# Antibody substitutions against a Brevundimonas MarR regulator

The target is a DNA-binding MarR family transcriptional regulator from Brevundimonas.

Target sequence: MPNFAVTPQDYPGAVPGDFRLRSMDMAAAIQIARASAPAMTLTQLAVFLTIASEEGLRLKDLCARTRESQATISRSVGLLTTTGYRGTRKSGYGLVALLGDLNDGRVRRAALTADGRRLFAEIECAFQ

Starting Fv, each chain numbered sequentially: VH: QVQLKESGPGLVAPSQSLSITCTVSGLSITSDRMNWVRQPPGKGLEWLGMIDRNGTPTYNSTLKSRLSISKDNSKSQIFLKMNSLQTIDDARYYCVRALWVNGNLDYWGQGTLVTVSA VL: QAVVTQESALTTSPGETVTLTCRSSTGAVTNDHEANWVQEKPDHLFTGLIGATNNRVPGVPARFSGSLIGDKAALTITGAQTEDEAIYFCALRYVNAWVFGGGTKLTVL

Predicted starting complex, target first:
Amino acid sequence: MPNFAVTPQDYPGAVPGDFRLRSMDMAAAIQIARASAPAMTLTQLAVFLTIASEEGLRLKDLCARTRESQATISRSVGLLTTTGYRGTRKSGYGLVALLGDLNDGRVRRAALTADGRRLFAEIECAFQ
Amino acid sequence: QVQLKESGPGLVAPSQSLSITCTVSGLSITSDRMNWVRQPPGKGLEWLGMIDRNGTPTYNSTLKSRLSISKDNSKSQIFLKMNSLQTIDDARYYCVRALWVNGNLDYWGQGTLVTVSA
Amino acid sequence: QAVVTQESALTTSPGETVTLTCRSSTGAVTNDHEANWVQEKPDHLFTGLIGATNNRVPGVPARFSGSLIGDKAALTITGAQTEDEAIYFCALRYVNAWVFGGGTKLTVL
Repeated sequence: MPNFAVTPQDYPGAVPGDFRLRSMDMAAAIQIARASAPAMTLTQLAVFLTIASEEGLRLKDLCARTRESQATISRSVGLLTTTGYRGTRKSGYGLVALLGDLNDGRVRRAALTADGRRLFAEIECAFQ
Repeated sequence: QVQLKESGPGLVAPSQSLSITCTVSGLSITSDRMNWVRQPPGKGLEWLGMIDRNGTPTYNSTLKSRLSISKDNSKSQIFLKMNSLQTIDDARYYCVRALWVNGNLDYWGQGTLVTVSA
Repeated sequence: QAVVTQESALTTSPGETVTLTCRSSTGAVTNDHEANWVQEKPDHLFTGLIGATNNRVPGVPARFSGSLIGDKAALTITGAQTEDEAIYFCALRYVNAWVFGGGTKLTVL
């Protein structure tokens, strides 16, 4: 399939130089995520990427950022952690941890684990 | 060979602002977190803040109102600004790389001495 | 606010094994704190030794190792050398912040 690259003269407002469609970058990023976590849903990926872009959010902040319900966020974060979703015995993906706040250990904040940071770095390589 | 080099004013008058630039060579600052740390004379280390990969800063909560951290990926530079300096802010100021994948604080600059005096 | 505590000073001899510890006021130190060990030598020369609890920075001698021992992070120097006389700081990660310990002055006699 030669010539899938977009050139400036083919589209209004075309980008300069070495053309790369954003949809191709997105597809590659999704395939990288699926290789690491084959059962990951789009909602879980969205929550993961939200945490990756701003570590330290509480679950209620994640609800606001993603516009998802508390139930959805709790379930998604649970599956992203090593312990899995609350109320299940399945292991989670181990990509996220809920950590105690520096000033108040009762406050839990979402952060990436080392495995999560590796996955995010691989995903970002898709856009390069 | 990796080098982090801080460049600052040396001497600052009380109540004035501090600006320090960390220039990095031998590695990219785009993909890692960059930290500012200070050491007052004869004392331990105090973490001031960091700038995340996407340019979002986080600050030590006790100093947050006086701090601003930014970066310019294209110039390989990280910036620290601190307002309202007093003698308690006398310290050697360091920039420090935290490797993204594991958080290792592996590369430290030589630091730049800042003295607050009239 | 979390406080990170280290021994203020330790003395060892060349060839001996010495262990420095790093405790958190918030509870047990875990791998999520990504404990770091940093060496300070004269004049204000800081070198990262260990990160992520036990990950040796490339180029650091194999006699330096990191671990968790009980509720603490630990730096072990197996076969201490005279050039290991220095101040050793630990740092613990609290989400997107770091807290440094007060430092341990290691004397090698």

All structures and binding effects here are computed predictions that experiments would have to confirm.

## VH R33H/N54V, VL R93Y

Problem: VH R33 and VL R93 form salt bridges with target E55, and VH N54 hydrogen-bonds to target S53's backbone. What happens with histidine, valine and tyrosine, respectively?

Solution: The predicted effect is strongly negative, and no reliable pose emerges. Removing both positive partners of E55 is a plausible cause.

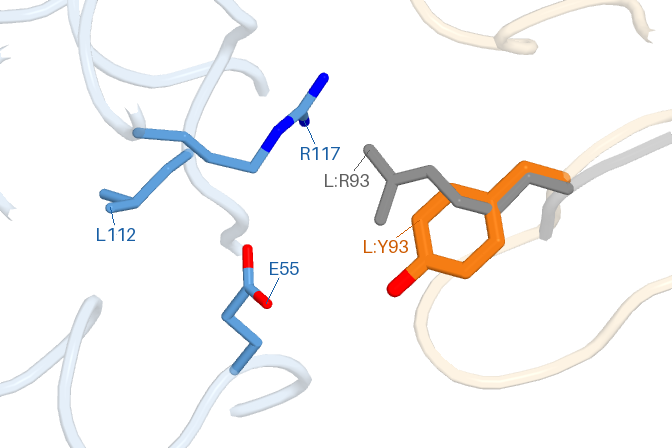
VL R93Y near target E55, L112 and R117, with old side chains gray, new ones orange and target residues blue. The close-ups each come from a single predicted structure, whose polar contacts are dashed; some don't hold up in repeat predictions, and the text doesn't count them.

## VH W100R/N102L, VL D32E

Problem: VH W100 packs against target L112, R117 and F120 and hydrogen-bonds with R117. VH N102 grazes R117, and VL D32 touches target L99. How do arginine, leucine and glutamate compare?

Solution: They have a large negative predicted effect. The pose shifts: VH R100 pairs with target E124, VH L102 brushes target R118, and VL E32 adds target T113. Several contacts elsewhere disappear, perhaps because the tryptophan anchored the arrangement.

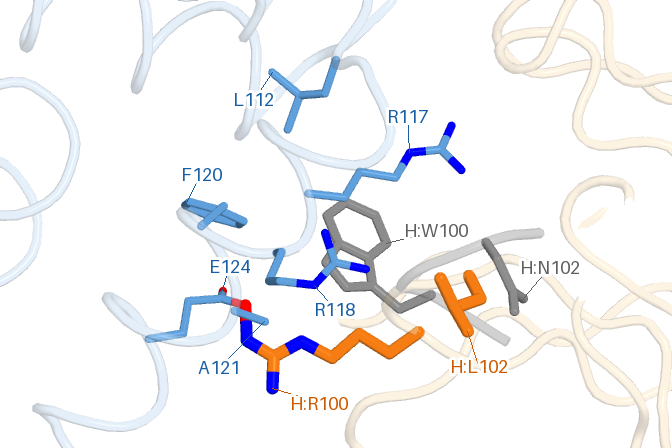
VH W100R/N102L beside target R117, R118, F120 and E124.

## VL E34I/V95E

Problem: VL E34 pairs with target R117, while VL V95 rests against target strand residues L99 and R109. What if the first becomes nonpolar and the second acidic?

Solution: The predicted effect is sharply negative, leaving no dependable pose. Isoleucine cannot form the salt bridge, and glutamate may suit a partly nonpolar surface poorly.

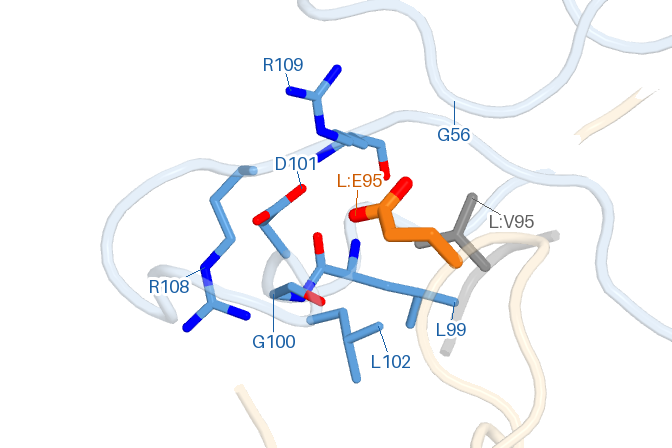
VL V95E, overlaid on the earlier pose, near target L99 and R109.

## VH R33K/W100R, VL R93Y

Problem: VH R33 and VL R93 flank target E55, and VH W100 covers target L112, R117 and F120. Can lysine, tyrosine and arginine fill these respective roles?

Solution: The predicted effect is heavily negative, with the pose unresolved. Lysine retains its charge, but that apparently cannot offset losing the other arginine and the tryptophan.

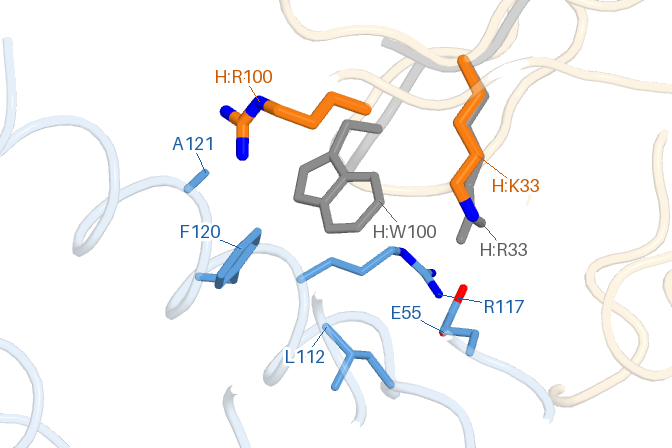
VH R33K/W100R, overlaid on the earlier pose, near target E55, R117 and F120.

## VH R53K/W100R, VL E34D

Problem: VH R53 touches target F120 and pairs with E124. VH W100 and VL E34 both engage target R117. What follows from lysine, arginine and aspartate, respectively?

Solution: A strongly negative effect is predicted, without a credible pose. Two substitutions preserve charge, so suspicion falls on VH W100R, which brings positive charge toward R117.

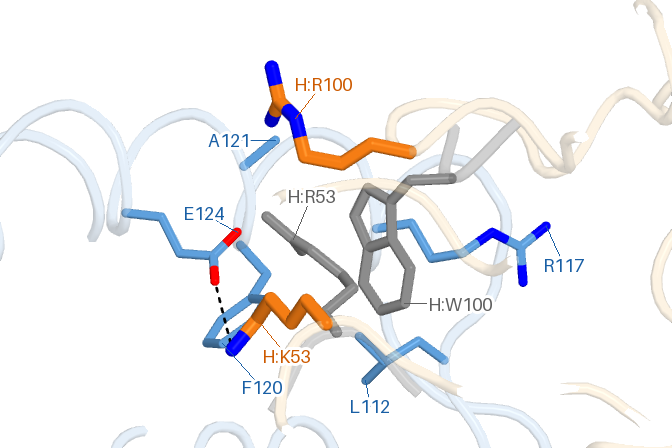
VH R53K/W100R beside target R117, F120 and E124.

## VH R53K/N54D/W100Y

Problem: VH R53 contacts target F120 and E124, VH N54 bonds to target S53, and VH W100 packs against target L112, R117 and F120. How do lysine, aspartate and tyrosine fare?

Solution: The predicted effect is positive, making this variant the current lead. VH K53 keeps the E124 salt bridge, and VH Y100 retains the R117 backbone hydrogen bond and packing against R117 and F120. VH D54 has no stable contact. VL V95 gains packing against target E55, while VL N96 loses its bond there. Tyrosine seems an adequate replacement ring, though these contacts do not explain the gain.

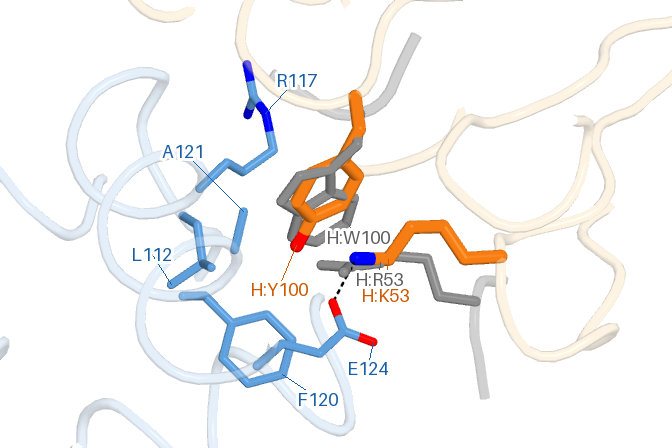
VH R53K/W100Y beside target R117, F120 and E124.

## VH Y100M/V101D

Problem: In CDR-H3, VH Y100 lies against target R117 and F120, and VH V101 against target R118. What do methionine and aspartate do?

Solution: Their predicted effect is strongly negative. VH M100 keeps the R117 contacts but loses F120. VH D101 touches R118 and bonds to it through the backbone, without a salt bridge. Lost ring packing and an unpaired charge may both contribute.

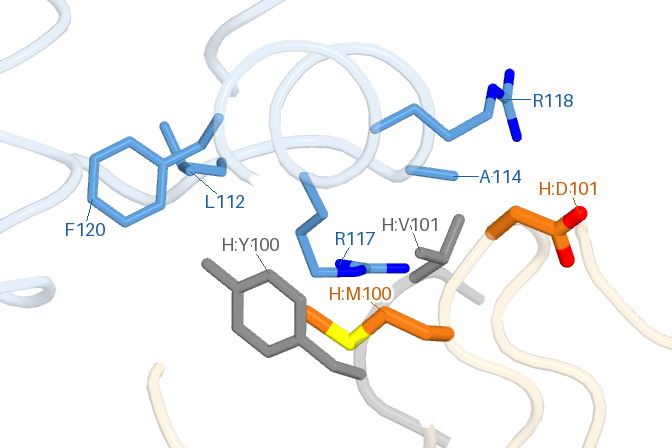
VH Y100M/V101D beside target R117, R118 and F120.

## VH R33P/Y100S

Problem: VH R33 pairs with target E55 but sits near positively charged R117, which VH Y100 packs against. What results from proline and serine?

Solution: The predicted effect is severely negative, and no pose is trustworthy. Any relief from repulsion is probably outweighed by losing a salt bridge and a broad packing surface.

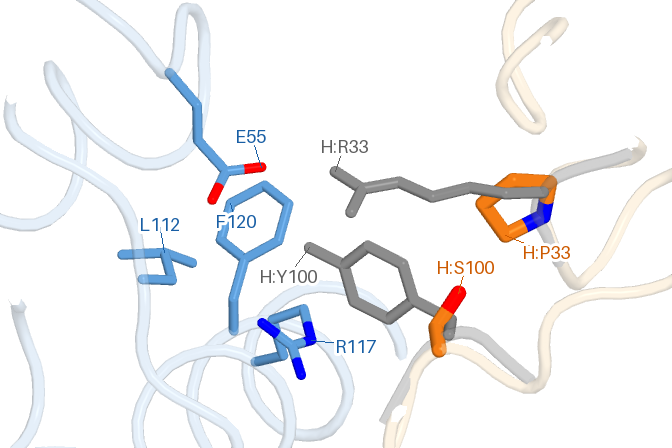
VH R33P/Y100S, overlaid on the earlier pose, near target E55, R117 and F120.

## VH K53R, VL Y94F

Problem: VH K53 pairs with target E124, and VL Y94 packs against target loop residue L102. What comes of restoring arginine and removing the tyrosine hydroxyl?

Solution: The predicted effect is positive, and this becomes the current lead. Both contacts persist. Arginine offers more hydrogen-bonding options and phenylalanine suits a nonpolar leucine, but either could account for the gain.

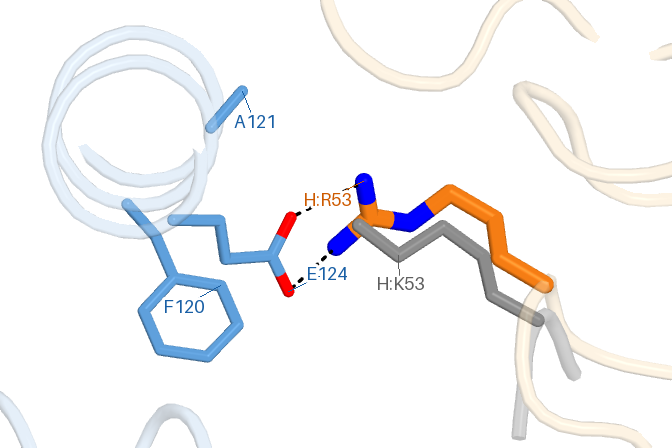
VH K53R beside target F120, A121 and E124.

## VH R53F/Y100H/V101I

Problem: VH R53 pairs with target E124. VH Y100 and V101 make backbone hydrogen bonds to target R117 and pack against R117 and R118, respectively. How do phenylalanine, histidine and isoleucine compare?

Solution: A large negative effect is predicted, with no settled pose. Phenylalanine cannot pair with E124, and histidine's smaller, more polar ring may pack less well.

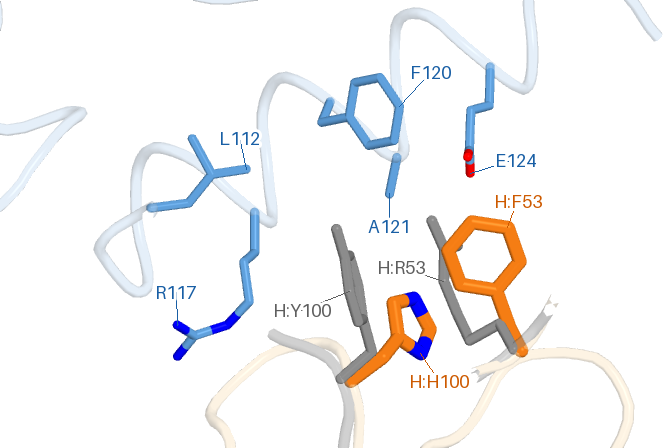
VH R53F/Y100H, overlaid on the earlier pose, near target R117, F120 and E124.

## VH L99E/N102D, VL N31R

Problem: VH L99 and VL N31 lack stable target contacts, and VH N102 only grazes target R117. What happens when all three become charged?

Solution: The predicted effect is positive, and the current lead takes on all three substitutions. VH D102 forms a salt bridge with target R118, while VH E99 and VL R31 remain unengaged. That bridge is the likeliest explanation, though no variant isolates it.

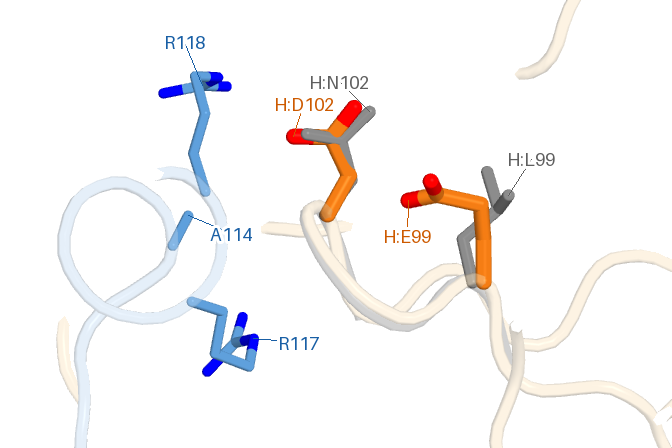
VH L99E/N102D beside target A114, R117 and R118.

## VL E34D/N96F

Problem: VL E34 pairs with target R117, and VL N96 lightly contacts target E55. What do a shorter acid and an aromatic ring change?

Solution: Here the predicted effect is negative. VL D34 keeps its salt bridge and VL F96 packs against E55, but VL R93 and V95 lose their E55 contacts, and VL V99 leaves target L102. The ring may crowd its neighbours away from E55.

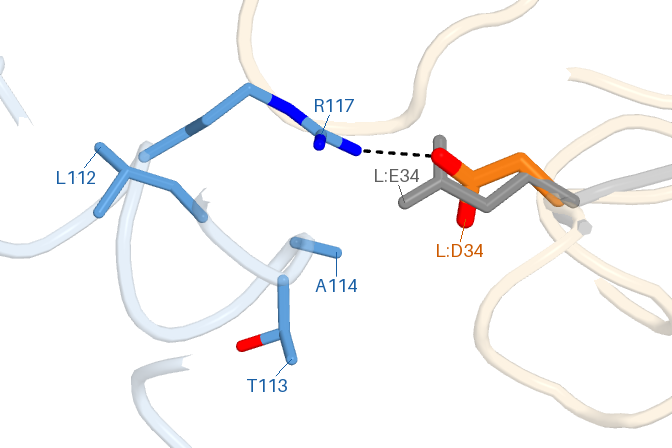
VL E34D beside target T113, A114 and R117.

## VH R53W, VL R93N/F94I

Problem: VH R53 pairs with target E124. VL R93 pairs with target E55 and bonds to target L112's backbone, while VL F94 touches target L102. Can tryptophan, asparagine and isoleucine stand in?

Solution: The predicted effect is strongly negative, and the binder finds no reliable placement. Losing two salt bridges at once probably contributes.

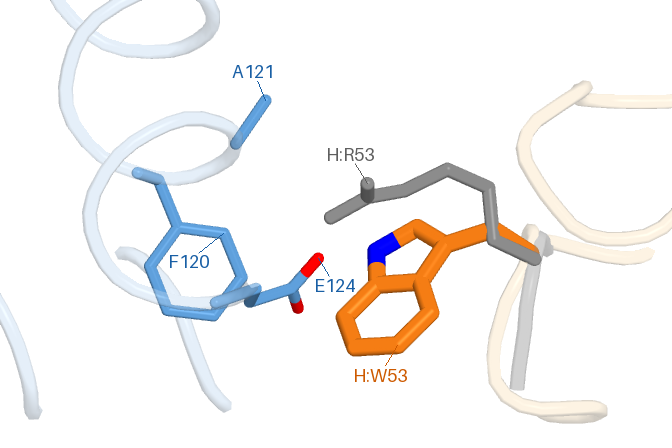
VH R53W, overlaid on the earlier pose, near target F120, A121 and E124.

## VH Y100I, VL E34L/R93T

Problem: VH Y100 packs against target R117 and A121, VL E34 pairs with R117, and VL R93 engages target E55 and L112. How do isoleucine, leucine and threonine fare?

Solution: They produce a heavily negative predicted effect and no convincing pose. R117 loses both its aromatic neighbour and an acidic partner, which, with one fewer bridge to E55, may explain the result.

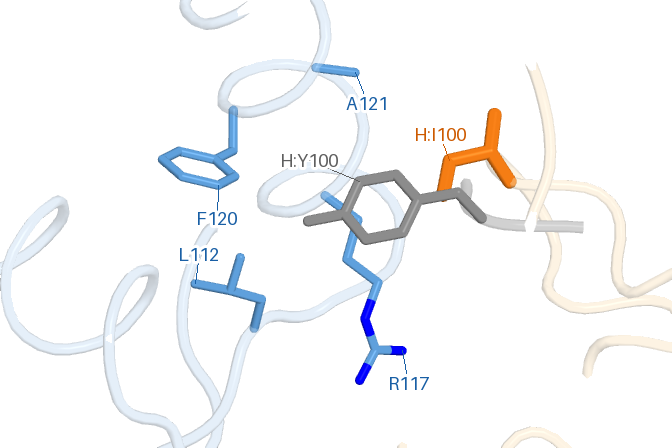
VH Y100I beside target L112, R117 and A121.

## VL D32Y/F94L

Problem: VL D32 touches target A97, and VL F94 touches target L102. What if the first gains a ring and the second loses one?

Solution: The predicted effect is negative. VL Y32 adds target T113, and VL L94 adds target D101. VH S61 bonds to target N103, and VL V95 gains target G100 and R109 but leaves E55. VL V99 loses target L102. The new contacts apparently fail to compensate for the rearrangement.

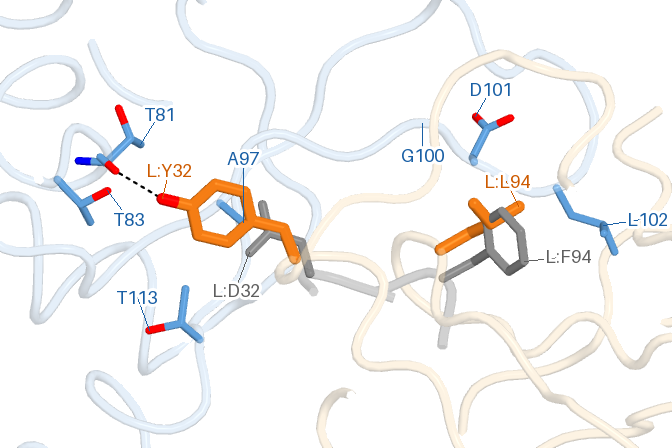
VL D32Y/F94L beside target A97, D101, L102 and T113.

## VH R33H, VL R93W

Problem: VH R33 and VL R93 both pair with target E55 while lying near positively charged R117. What do histidine and tryptophan offer?

Solution: The predicted effect is strongly negative, with no reliable pose. Only the E55 partners change, supporting the inference that their attraction outweighs repulsion from R117.

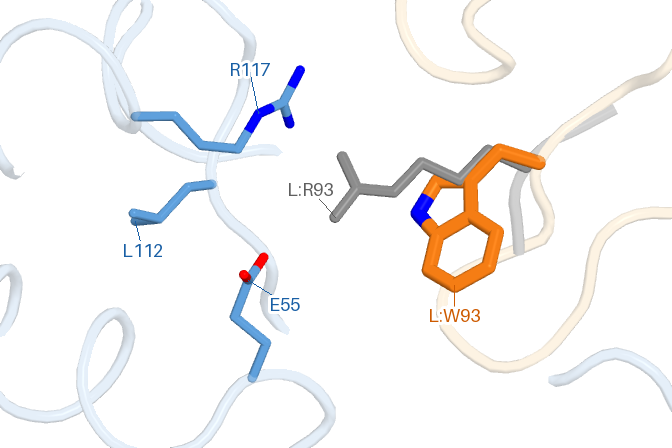
VL R93W beside target E55, L112 and R117.

## The final design

The best design carries VH N54D/L99E/W100Y/N102D and VL N31R/Y94F. Its interface is confidently modelled, and the predicted effect relative to the start is strongly positive.

Final sequence: VH: QVQLKESGPGLVAPSQSLSITCTVSGLSITSDRMNWVRQPPGKGLEWLGMIDRDGTPTYNSTLKSRLSISKDNSKSQIFLKMNSLQTIDDARYYCVRAEYVDGNLDYWGQGTLVTVSA VL: QAVVTQESALTTSPGETVTLTCRSSTGAVTRDHEANWVQEKPDHLFTGLIGATNNRVPGVPARFSGSLIGDKAALTITGAQTEDEAIYFCALRFVNAWVFGGGTKLTVL

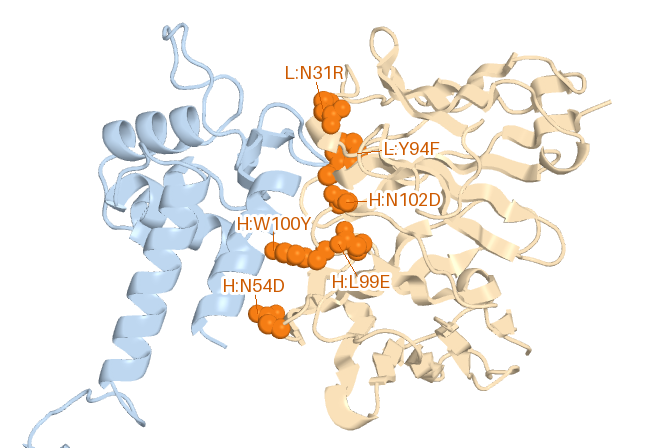
The final complex, with the target pale blue, the binder pale orange and side chains differing from the start as orange spheres.

## What the predictions favor

The predictions favor matching the target's charges: arginines at VH 33 and VL 93 for E55, a basic residue at VH 53 for E124, glutamate at VL 34 for R117, and aspartate at VH 102 for R118.

For packing, they favor a large aromatic side chain at VH 100 against the target's R117 helix, with tyrosine in the best design. Phenylalanine at VL 94 covers target L102, and valines at VH 101 and VL 95 lie against target R118 and L99, respectively.

They disfavor neutralizing the salt-bridge partners, placing arginine or smaller side chains than tyrosine at VH 100, and adding contacts at the expense of those around target E55. Because every variant combines substitutions, these individual preferences remain inferences.